# Reshaping a nanobody against a peptidoglycan binding-like protein

A leucine on one of the target's helices is held in two ways at once: the starting nanobody packs against it and also forms a hydrogen bond to its backbone. The target is a peptidoglycan binding-like domain-containing protein from Alphaproteobacteria, or possibly one domain of it. All structures and outcomes here are computed predictions, not laboratory measurements.

Target sequence: MTRLTKPVGQAVQNQPGDARYVQFLLNEWRALRGMEALAVDGIVGPLTNAAIRAFQQAETGLVDGQVDRDGPSIKKLEALHIATIVAHVNPIDPYSIHSGLPPVLGTLTPERMADHYLDELRKAQG

Starting nanobody: EVQLVESGGGLVQPGGSLRLSCAASGFTVSYSKIAWFRQAPGKEREGVSGILSFVDITYYADSVKGRFTISSDNAKNTVYLQMNSLRPEDTAVYYCARARIGKRNMLKESSYAYWGKGTLVTVSS

Modelled complex:
């Protein structure tokens, strides 16, 4: 189940909360590539549309400029966020000192913690 | 203890192939940013390829695209670099490296804090 209510991208009616969520997730991918962050402002203009297409060209192979509710783009973006969360809570990396995440250790699996943080991230976007 | 051990280097003729291995211990490869770097004599160390296997994100330097393939065997906690169509310019010591958590840019050498000792690849007649 994806956390988008509507598609985000070109030729769609963009909901600001969904757009901010996608912009945030795209910024995690863009950081891997040394690219500048998008404004997380809910406004889908040329920069956000170009970022969607660049991500699709590089990572999914289906370049339609749209991040659909249950499509390959959103699935891969959310998986990247989960990978980021799991790496931050991995106790065998003693150099992970600035995660910015609350300590959520104990009995929860890293995947369940990441799902919780995805839900909270989406809620924060409105 | 984080440890990376490279193997598979050797002497090969131009046009030949080698597969390098990076056996990792002390951390889980699939959730880590892992990259191969190389340093030729008299040159600065340069990035070759990188992987974040949990999400199947890979990258390659332009000079190796189409010839080199990075992959992982997560059950063995090992990353591989398959090098095909080798050229004399590929001669270098190849290093496996792991990025520090919180360093986002997979392409920058400064993102990588843990390094193996390297394995020598020589491409010569």
């Amino acid at each position: 189940m994806t956390r988008l209510t509507k598609p985000v991208g070109q030729a769609v009616q963009n909901q600001p909360g969904d757009a901010r969520y996608v912009q945030f997730l795209l910024n995690e991918w863009r950081a891997l590539r040394g690219m500048e962050a998008l404004a997380v402002d809910g406004i889908v203009g040329p920069l956000t549309n170009a970022a969607i297409r660049a991500f699709q060209q590089a990572e999914t192979g289906l370049v339609d400029g749209q991040v659909d509710r249950d499509g390959p783009s959103i699935k891969k973006l959310e998986a990247l966020h989960i990978a980021t969360i799991v790496a931050h809570v991995n106790p065998i990396d003693p150099y992970s000192i600035h995660s910015g995440l609350p300590p959520v250790l104990g009995t929860l699996t890293p995947e369940r913690m990441a799902d919780h943080y995805l839900d909270e991230l989406r809620k924060a976007q409105g | 203890e984080v440890q990376l051990v490279e193997s598979g280097g050797g002497l090969v003729q131009p046009g030949g192939s080698l597969r390098l291995s990076c056996a990792a211990s002390g951390f889980t490869v699939s959730y880590s940013k892992i990259a191969w770097f190389r340093q030729a004599p008299g040159k600065e160390r340069e990035g070759v390829s990188g992987i974040l296997s949990f999400v199947d994100i890979t990258y390659y330097a332009d000079s190796v695209k189409g010839r080199f393939t990075i992959s992982s065997d997560n059950a063995k906690n090992t990353v591989y670099l398959q090098m095909n169509s080798l050229r004399p310019e590929d001669t270098a010591v190849y290093y496996c490296a792991r990025a520090r958590i919180g360093k986002r840019n997979m392409l920058k050498e400064s993102s990588y804090a843990y390094w193996g000792k390297g394995t020598l690849v020589t491409v010569s007649s």

Numbering is sequential along each chain and follows no antibody scheme.

That leucine is target Leu32, and its hydrogen-bond partner is Met106 in CDR3, the nanobody's third binding loop. In CDR2, Val55 and Ile57 rest on the target's helices, while in CDR1, Phe27 meets target Ile92. Each candidate is built from the working design, the best so far, and compared with it.

## Candidate 1: Ile34→Met, Arg104→Tyr, Asn105→Gly

In this model, these mutations appear to leave the nanobody worse at binding the target. Beforehand, binder Arg104 lies against target Ala31, binder Asn105 skims target residues Ala31 to Gly34, and binder Ile34 makes no lasting contact. The candidate has no reliable bound structure, so its new contacts are unknown and no single mutation can be blamed.

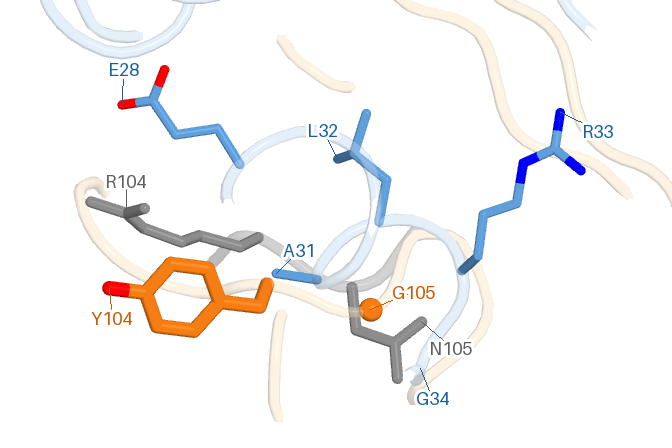
Arg104→Tyr and Asn105→Gly near target Glu28 and Ala31 to Gly34, with old side chains gray, new ones orange and target residues blue. These views use one predicted model apiece and draw its polar contacts as dashes; the discussion ignores those that don't recur across predictions.

## Candidate 2: Val55→Phe, Ile101→Val, Arg104→Lys

With these mutations applied, predicted binding is greatly reduced. Binder Val55 normally fits against target Ala79 and Leu80 and has a backbone hydrogen bond to Lys76. Binder Ile101 meets target His88 and Asp93, and binder Arg104 meets target Ala31. A phenyl ring may be too large for the valine's place, but the candidate cannot be positioned with confidence, and the other two mutations may contribute.

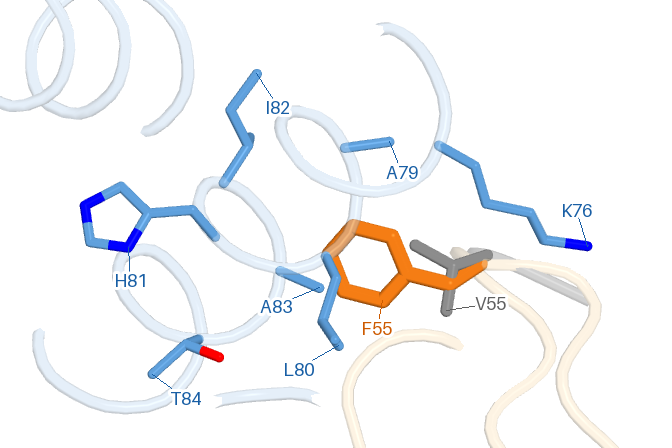
Val55→Phe, laid onto the earlier design's pose, beside target Lys76, Ala79, Leu80 and Ala83.

## Candidate 3: Asn105→Asp

Asn105→Asp versus the working design: weaker predicted binding. The binder's asparagine only grazes target Ala31 to Gly34, and no dependable pose emerges with aspartate. The mutation adds a negative charge with little change in shape, but such light contacts do not explain the loss.

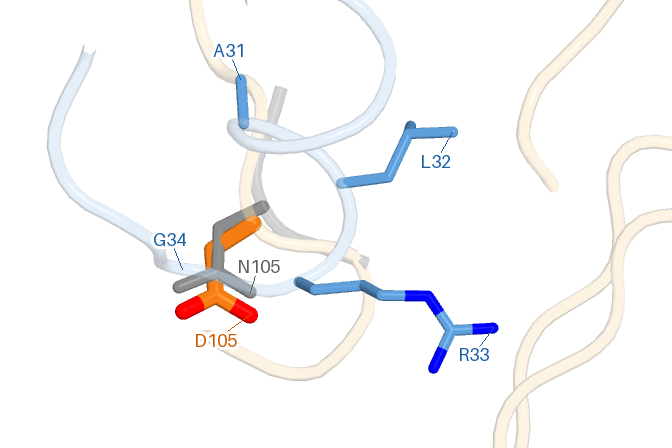
Asn105→Asp beside target Ala31, Leu32, Arg33 and Gly34.

## Candidate 4: Arg100→Trp, Ile101→Tyr

In this model, the pair appears to make the nanobody a poorer binder. Binder Arg100 has no regular partner, whereas its neighbor Ile101 leans on target His88 and Asp93. Two adjacent aromatic rings might crowd or reshape CDR3, although the candidate's placement is too uncertain to show this.

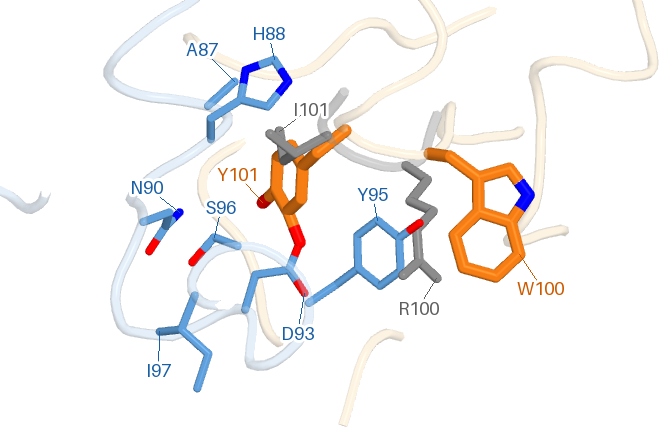
Arg100→Trp and Ile101→Tyr near target His88, Asp93, Tyr95 and Ile97.

## Candidate 5: Ser30→Phe, Arg100→Gln

With both mutations applied, binding is expected to be roughly maintained. Neither binder position engages the target steadily, before or after. This may be why adding a ring and removing a charge make so little difference. Neither mutation is kept.

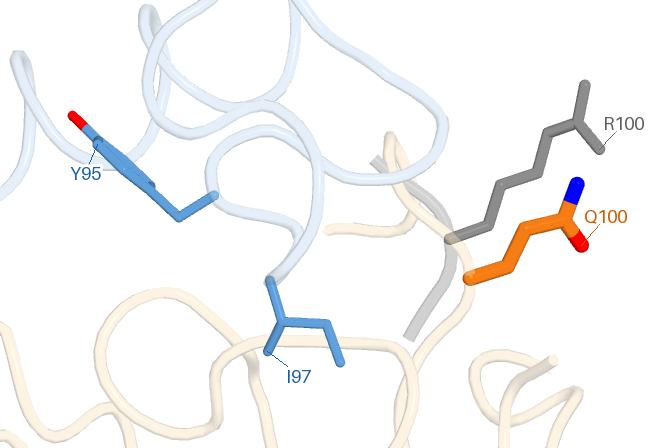
Arg100→Gln with target Tyr95 and Ile97.

## Candidate 6: Phe27→Tyr

Phe27→Tyr versus the working design: about equivalent in predicted binding. With a hydroxyl added, the binder's ring no longer rests on target Ile92, and the backbone hydrogen bond from binder Val55 to target Lys76 also disappears. These losses carry no clear cost, so a contact's presence does not prove its importance. The starting nanobody remains the working design.

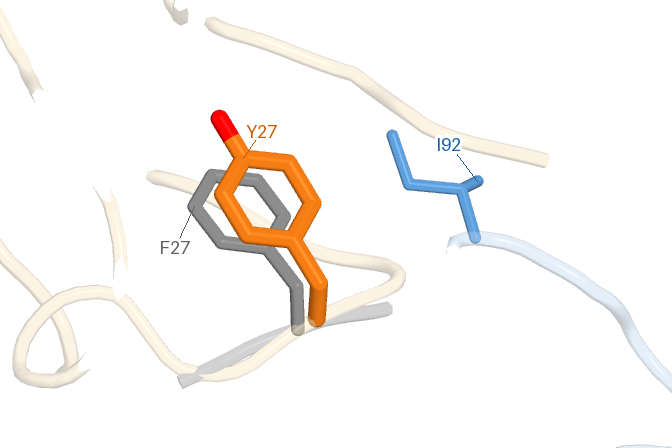
Phe27→Tyr beside target Ile92.

## Candidate 7: Leu107→Ile

In this model, Leu107→Ile appears to leave the nanobody better at binding the target. This CDR3 position lies against target Arg33 with either side chain. Isoleucine branches closer to the backbone and could subtly alter the loop, but the contacts do not explain the gain. The candidate becomes the working design.

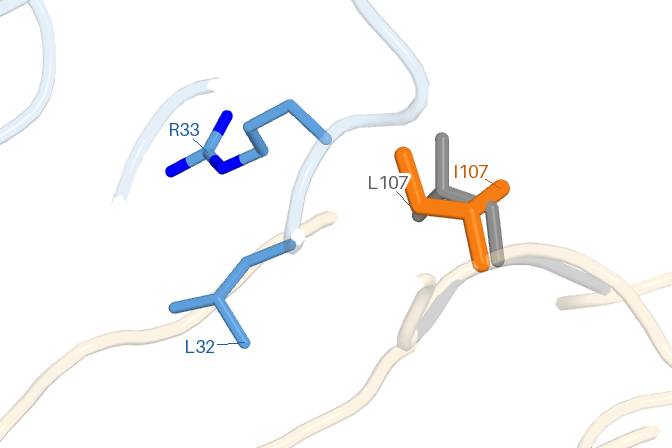
Leu107→Ile beside target Leu32 and Arg33.

## Candidate 8: Ser32→Tyr, Phe54→Gln

With these mutations applied, predicted binding is enhanced. Binder Ser32 has no stable contact, but the longer tyrosine reaches target Asp93 and forms a hydrogen bond. In CDR2, Phe54 covers target Ile82 and Ala83, whereas glutamine only brushes Ala83.

Elsewhere, binder Tyr59 settles against target Arg33, and binder Val55 loses its backbone hydrogen bond to target Lys76. The new interactions plausibly outweigh the losses, though neither mutation is tested alone. Both are carried forward.

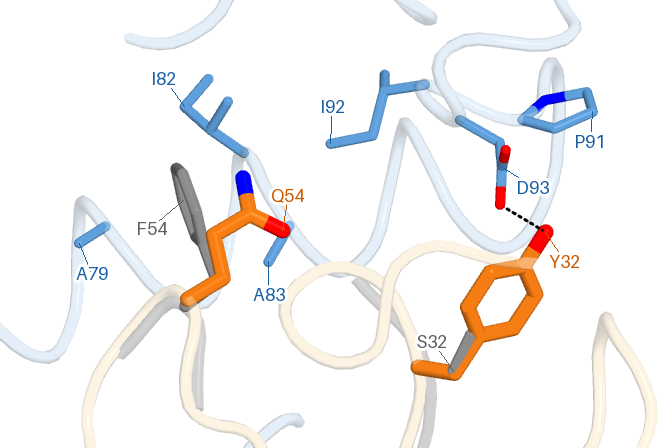
Ser32→Tyr and Phe54→Gln with target Ile82, Ala83, Pro91 and Asp93.

## Candidate 9: Tyr31→Phe, Lys33→Ile, Ile107→Leu

This trio versus the working design: stronger predicted binding. Binder Tyr31 rests on target Pro94, while phenylalanine lightly touches Ala87 and Pro91 to Pro94. Binder position 33 loses its charge and grazes target Leu32 either way. The restored Leu107 lacks isoleucine's steady contact with target Arg33.

The gain may arise indirectly. Binder Val55 recovers its backbone hydrogen bond to target Lys76 and binder Ile101 packs against target His88, although binder Thr58 loses a backbone hydrogen bond to target Arg33. All three mutations enter the working design, undoing Leu107→Ile.

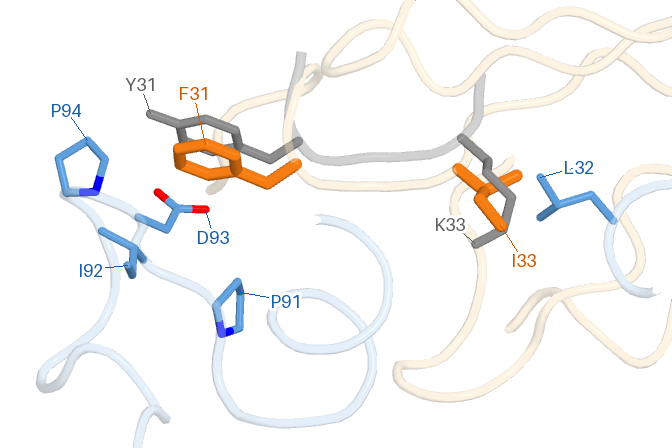
Tyr31→Phe and Lys33→Ile with target Leu32 and Pro91 to Pro94.

## Candidate 10: Asp56→Asn, Ile57→Thr, Gly102→Arg

In this model, these mutations appear to leave the nanobody far worse at binding. Binder Ile57 normally sits among target Leu32, Glu59, Lys76 and Leu80. Binder Asp56 has a backbone hydrogen bond to that lysine, and binder Gly102 just reaches target His88. Smaller, polar threonine probably suits the two leucines poorly, but with three changes and no trustworthy pose, the cause remains open.

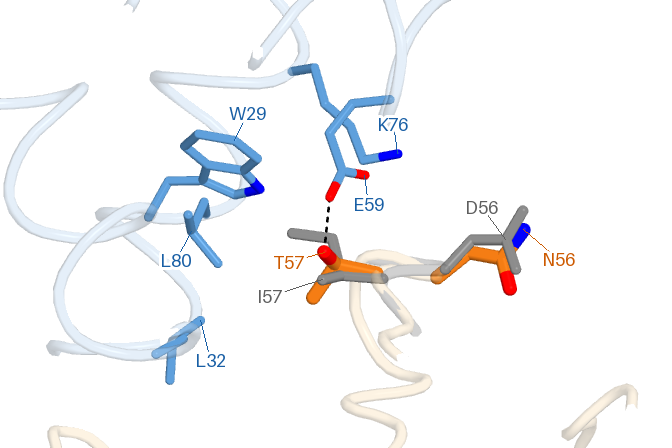
Asp56→Asn and Ile57→Thr among target Trp29, Leu32, Glu59, Lys76 and Leu80.

## Candidate 11: Tyr59→Gly

With Tyr59→Gly applied, computed binding is sharply reduced. The binder's tyrosine lies against target Arg33, which glycine scarcely reaches. An aromatic ring offers arginine a broad surface, and its removal, perhaps with added backbone flexibility, likely explains the drop. Binder Ile57 gains contact with target Trp29 and binder Thr58 regains its backbone hydrogen bond to target Arg33, but these do not compensate.

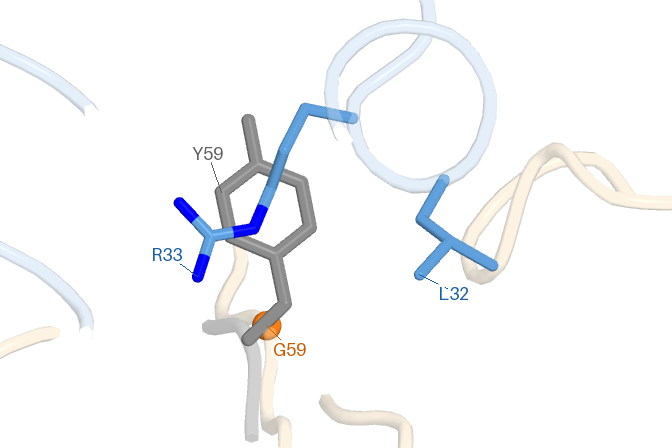
Tyr59→Gly beside target Leu32 and Arg33.

## Candidate 12: Ile57→Leu

Ile57→Leu versus the working design: much weaker predicted binding. The binder's leucine still meets target Leu32, Glu59 and Leu80 but loses the packing against Lys76. Because the two side chains are isomers of similar hydrophobicity, this site seems to select for shape.

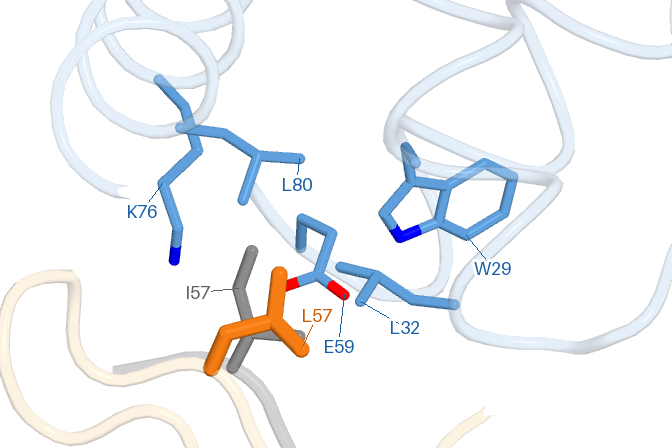
Ile57→Leu among target Trp29, Leu32, Glu59, Lys76 and Leu80.

## Candidate 13: Gln54→Arg, Asp56→Trp, Arg104→Tyr

In this model, the three mutations appear to make a far poorer binder. In the working design, Gln54 now rests on target Ala83, Asp56 has its backbone hydrogen bond to target Lys76, and Arg104 meets target Ala31. Extra bulk and a more positive CDR2 could be unwelcome near the lysine, but there is no convincing complex to confirm this.

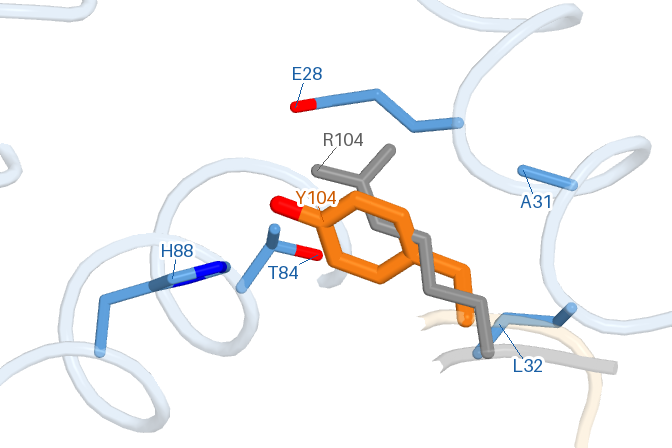
Arg104→Tyr with target Glu28, Ala31, Leu32, Thr84 and His88.

## Candidate 14: Phe27→Tyr

With Phe27→Tyr applied to the present working design, predicted binding is greatly reduced. Binder Phe27 now has no consistent contact, and tyrosine merely skims target Asp93 and Tyr95, which hardly explains so large a loss. The same mutation is about neutral in candidate 6, so its effect seems to depend on the surrounding sequence, perhaps the altered CDR1.

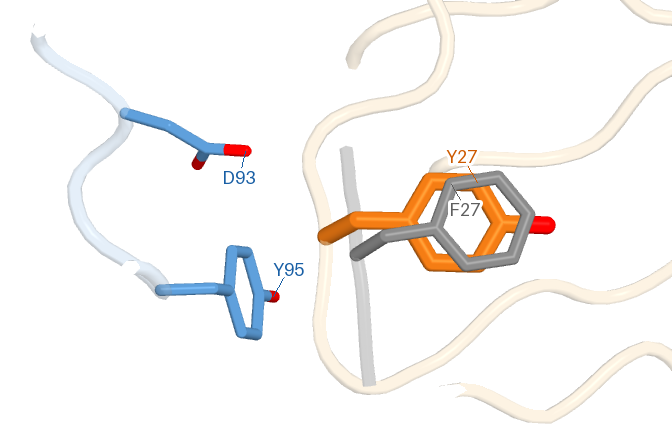
Phe27→Tyr near target Asp93 and Tyr95.

## Candidate 15: Gly26→Phe, Phe27→Tyr, Thr28→Arg

These CDR1 mutations versus the working design: much weaker in the prediction. None of the old residues holds the target steadily, and of the new ones only Phe26 brushes it, at Ile92. Binder Ile57 also loses its packing against target Lys76, as position 57 does in candidate 12. Phe27→Tyr alone is very costly in this background, so the other two mutations need not be responsible.

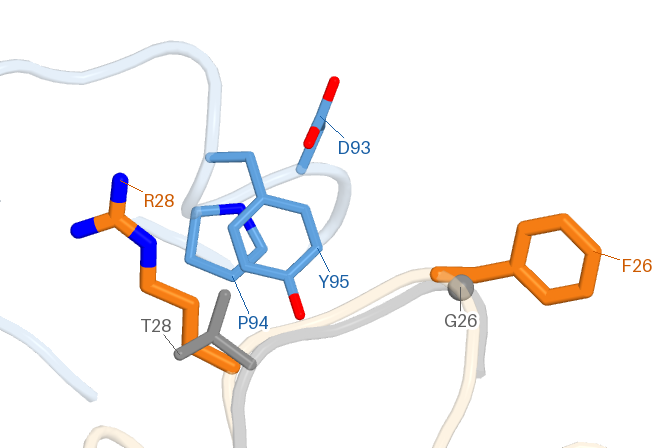
Gly26→Phe and Thr28→Arg with target Asp93, Pro94 and Tyr95.

## Candidate 16: Phe31→Asn, Tyr32→Lys, Asn105→Asp

In this model, these mutations appear to leave the nanobody no better or worse at binding. Binder position 31 keeps only glancing contacts, now with target Val86 and Ala87, and binder Lys32 gives up the tyrosine's current packing on target Pro91. Binder Asp105 skims target Ala31 to Gly34 just as asparagine does.

The two rings seem replaceable in this combination, and the earlier cost of Asn105→Asp is either absent or offset. The working design is unchanged.

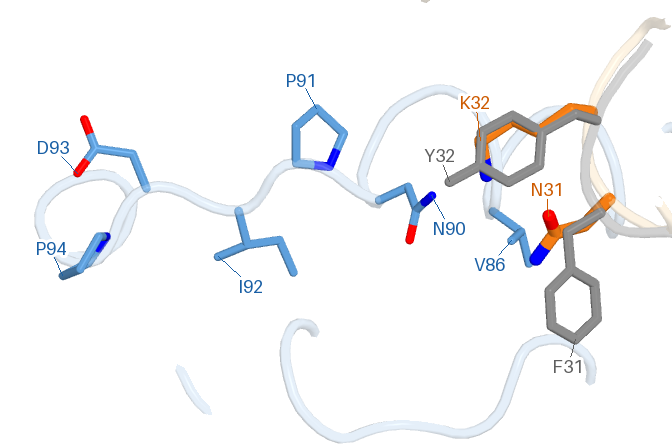
Phe31→Asn and Tyr32→Lys near target Val86 and Asn90 to Pro94.

## Candidate 17: Thr28→His, Asp56→Asn, Ile101→Pro

With these mutations applied, binding is predicted to be enhanced. Binder His28 grazes target Ile92, where threonine has no lasting contact. Binder Asn56 only brushes target Glu59 and Lys76, without aspartate's backbone hydrogen bond, and binder Pro101 gives up isoleucine's packing on target His88.

These contacts do not account for the gain. Proline might stiffen CDR3 in a useful shape, but its effect is not isolated. All three mutations are kept.

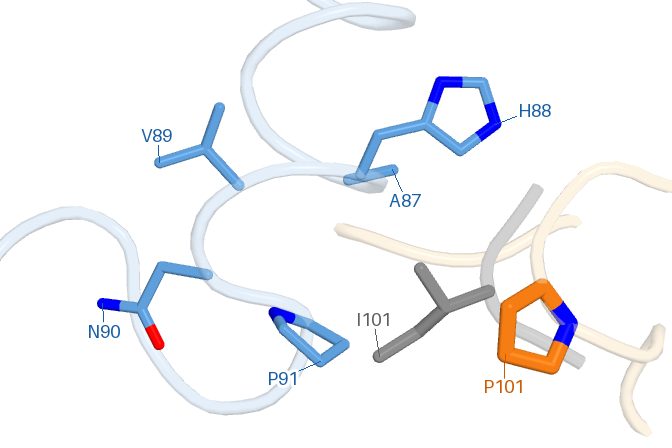
Ile101→Pro near target Ala87, His88 and Pro91.

## The resulting design

Candidate 17 is the best overall, with far stronger predicted binding than the start and a confidently modelled interface. It carries Thr28→His, Tyr31→Phe, Ser32→Tyr, Lys33→Ile, Phe54→Gln, Asp56→Asn and Ile101→Pro.

Final nanobody: EVQLVESGGGLVQPGGSLRLSCAASGFHVSFYIIAWFRQAPGKEREGVSGILSQVNITYYADSVKGRFTISSDNAKNTVYLQMNSLRPEDTAVYYCARARPGKRNMLKESSYAYWGKGTLVTVSS

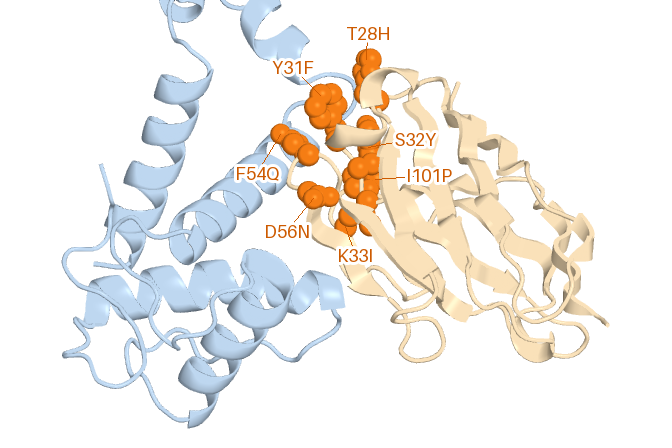
The final complex, with the target pale blue, the nanobody pale orange and side chains that differ from the start as orange spheres.

## What this target wants from a binder

The predictions favor an interface centered on CDR2 and fitted to the target's helices. Single mutations give the clearest support to isoleucine at binder position 57, among target Leu32, Glu59, Lys76 and Leu80, and to tyrosine at position 59, against target Arg33. Nearby, the binder's compact Val55 meets target Ala79 and Leu80 and has a backbone hydrogen bond to Lys76, while binder Leu52 and Gln54 cover target Ala83.

In CDR3, the favored design keeps Arg104 against target Ala31, and Met106 against target Leu32 with a hydrogen bond between their backbones. Neither is varied alone, so their side-chain needs are less certain. In CDR1, Phe31 ends up on target Val86 and Ile92, although a ring there may not be essential.

The predictions disfavor reshaping Ile57, even to leucine, stripping Tyr59 to glycine, and placing tyrosine at position 27 in the later background. Combinations that put large aromatics at binder positions 55, 56 or 104 also fare poorly, so the safer course is to preserve the CDR2 core and recheck each outlying mutation in the sequence that will carry it.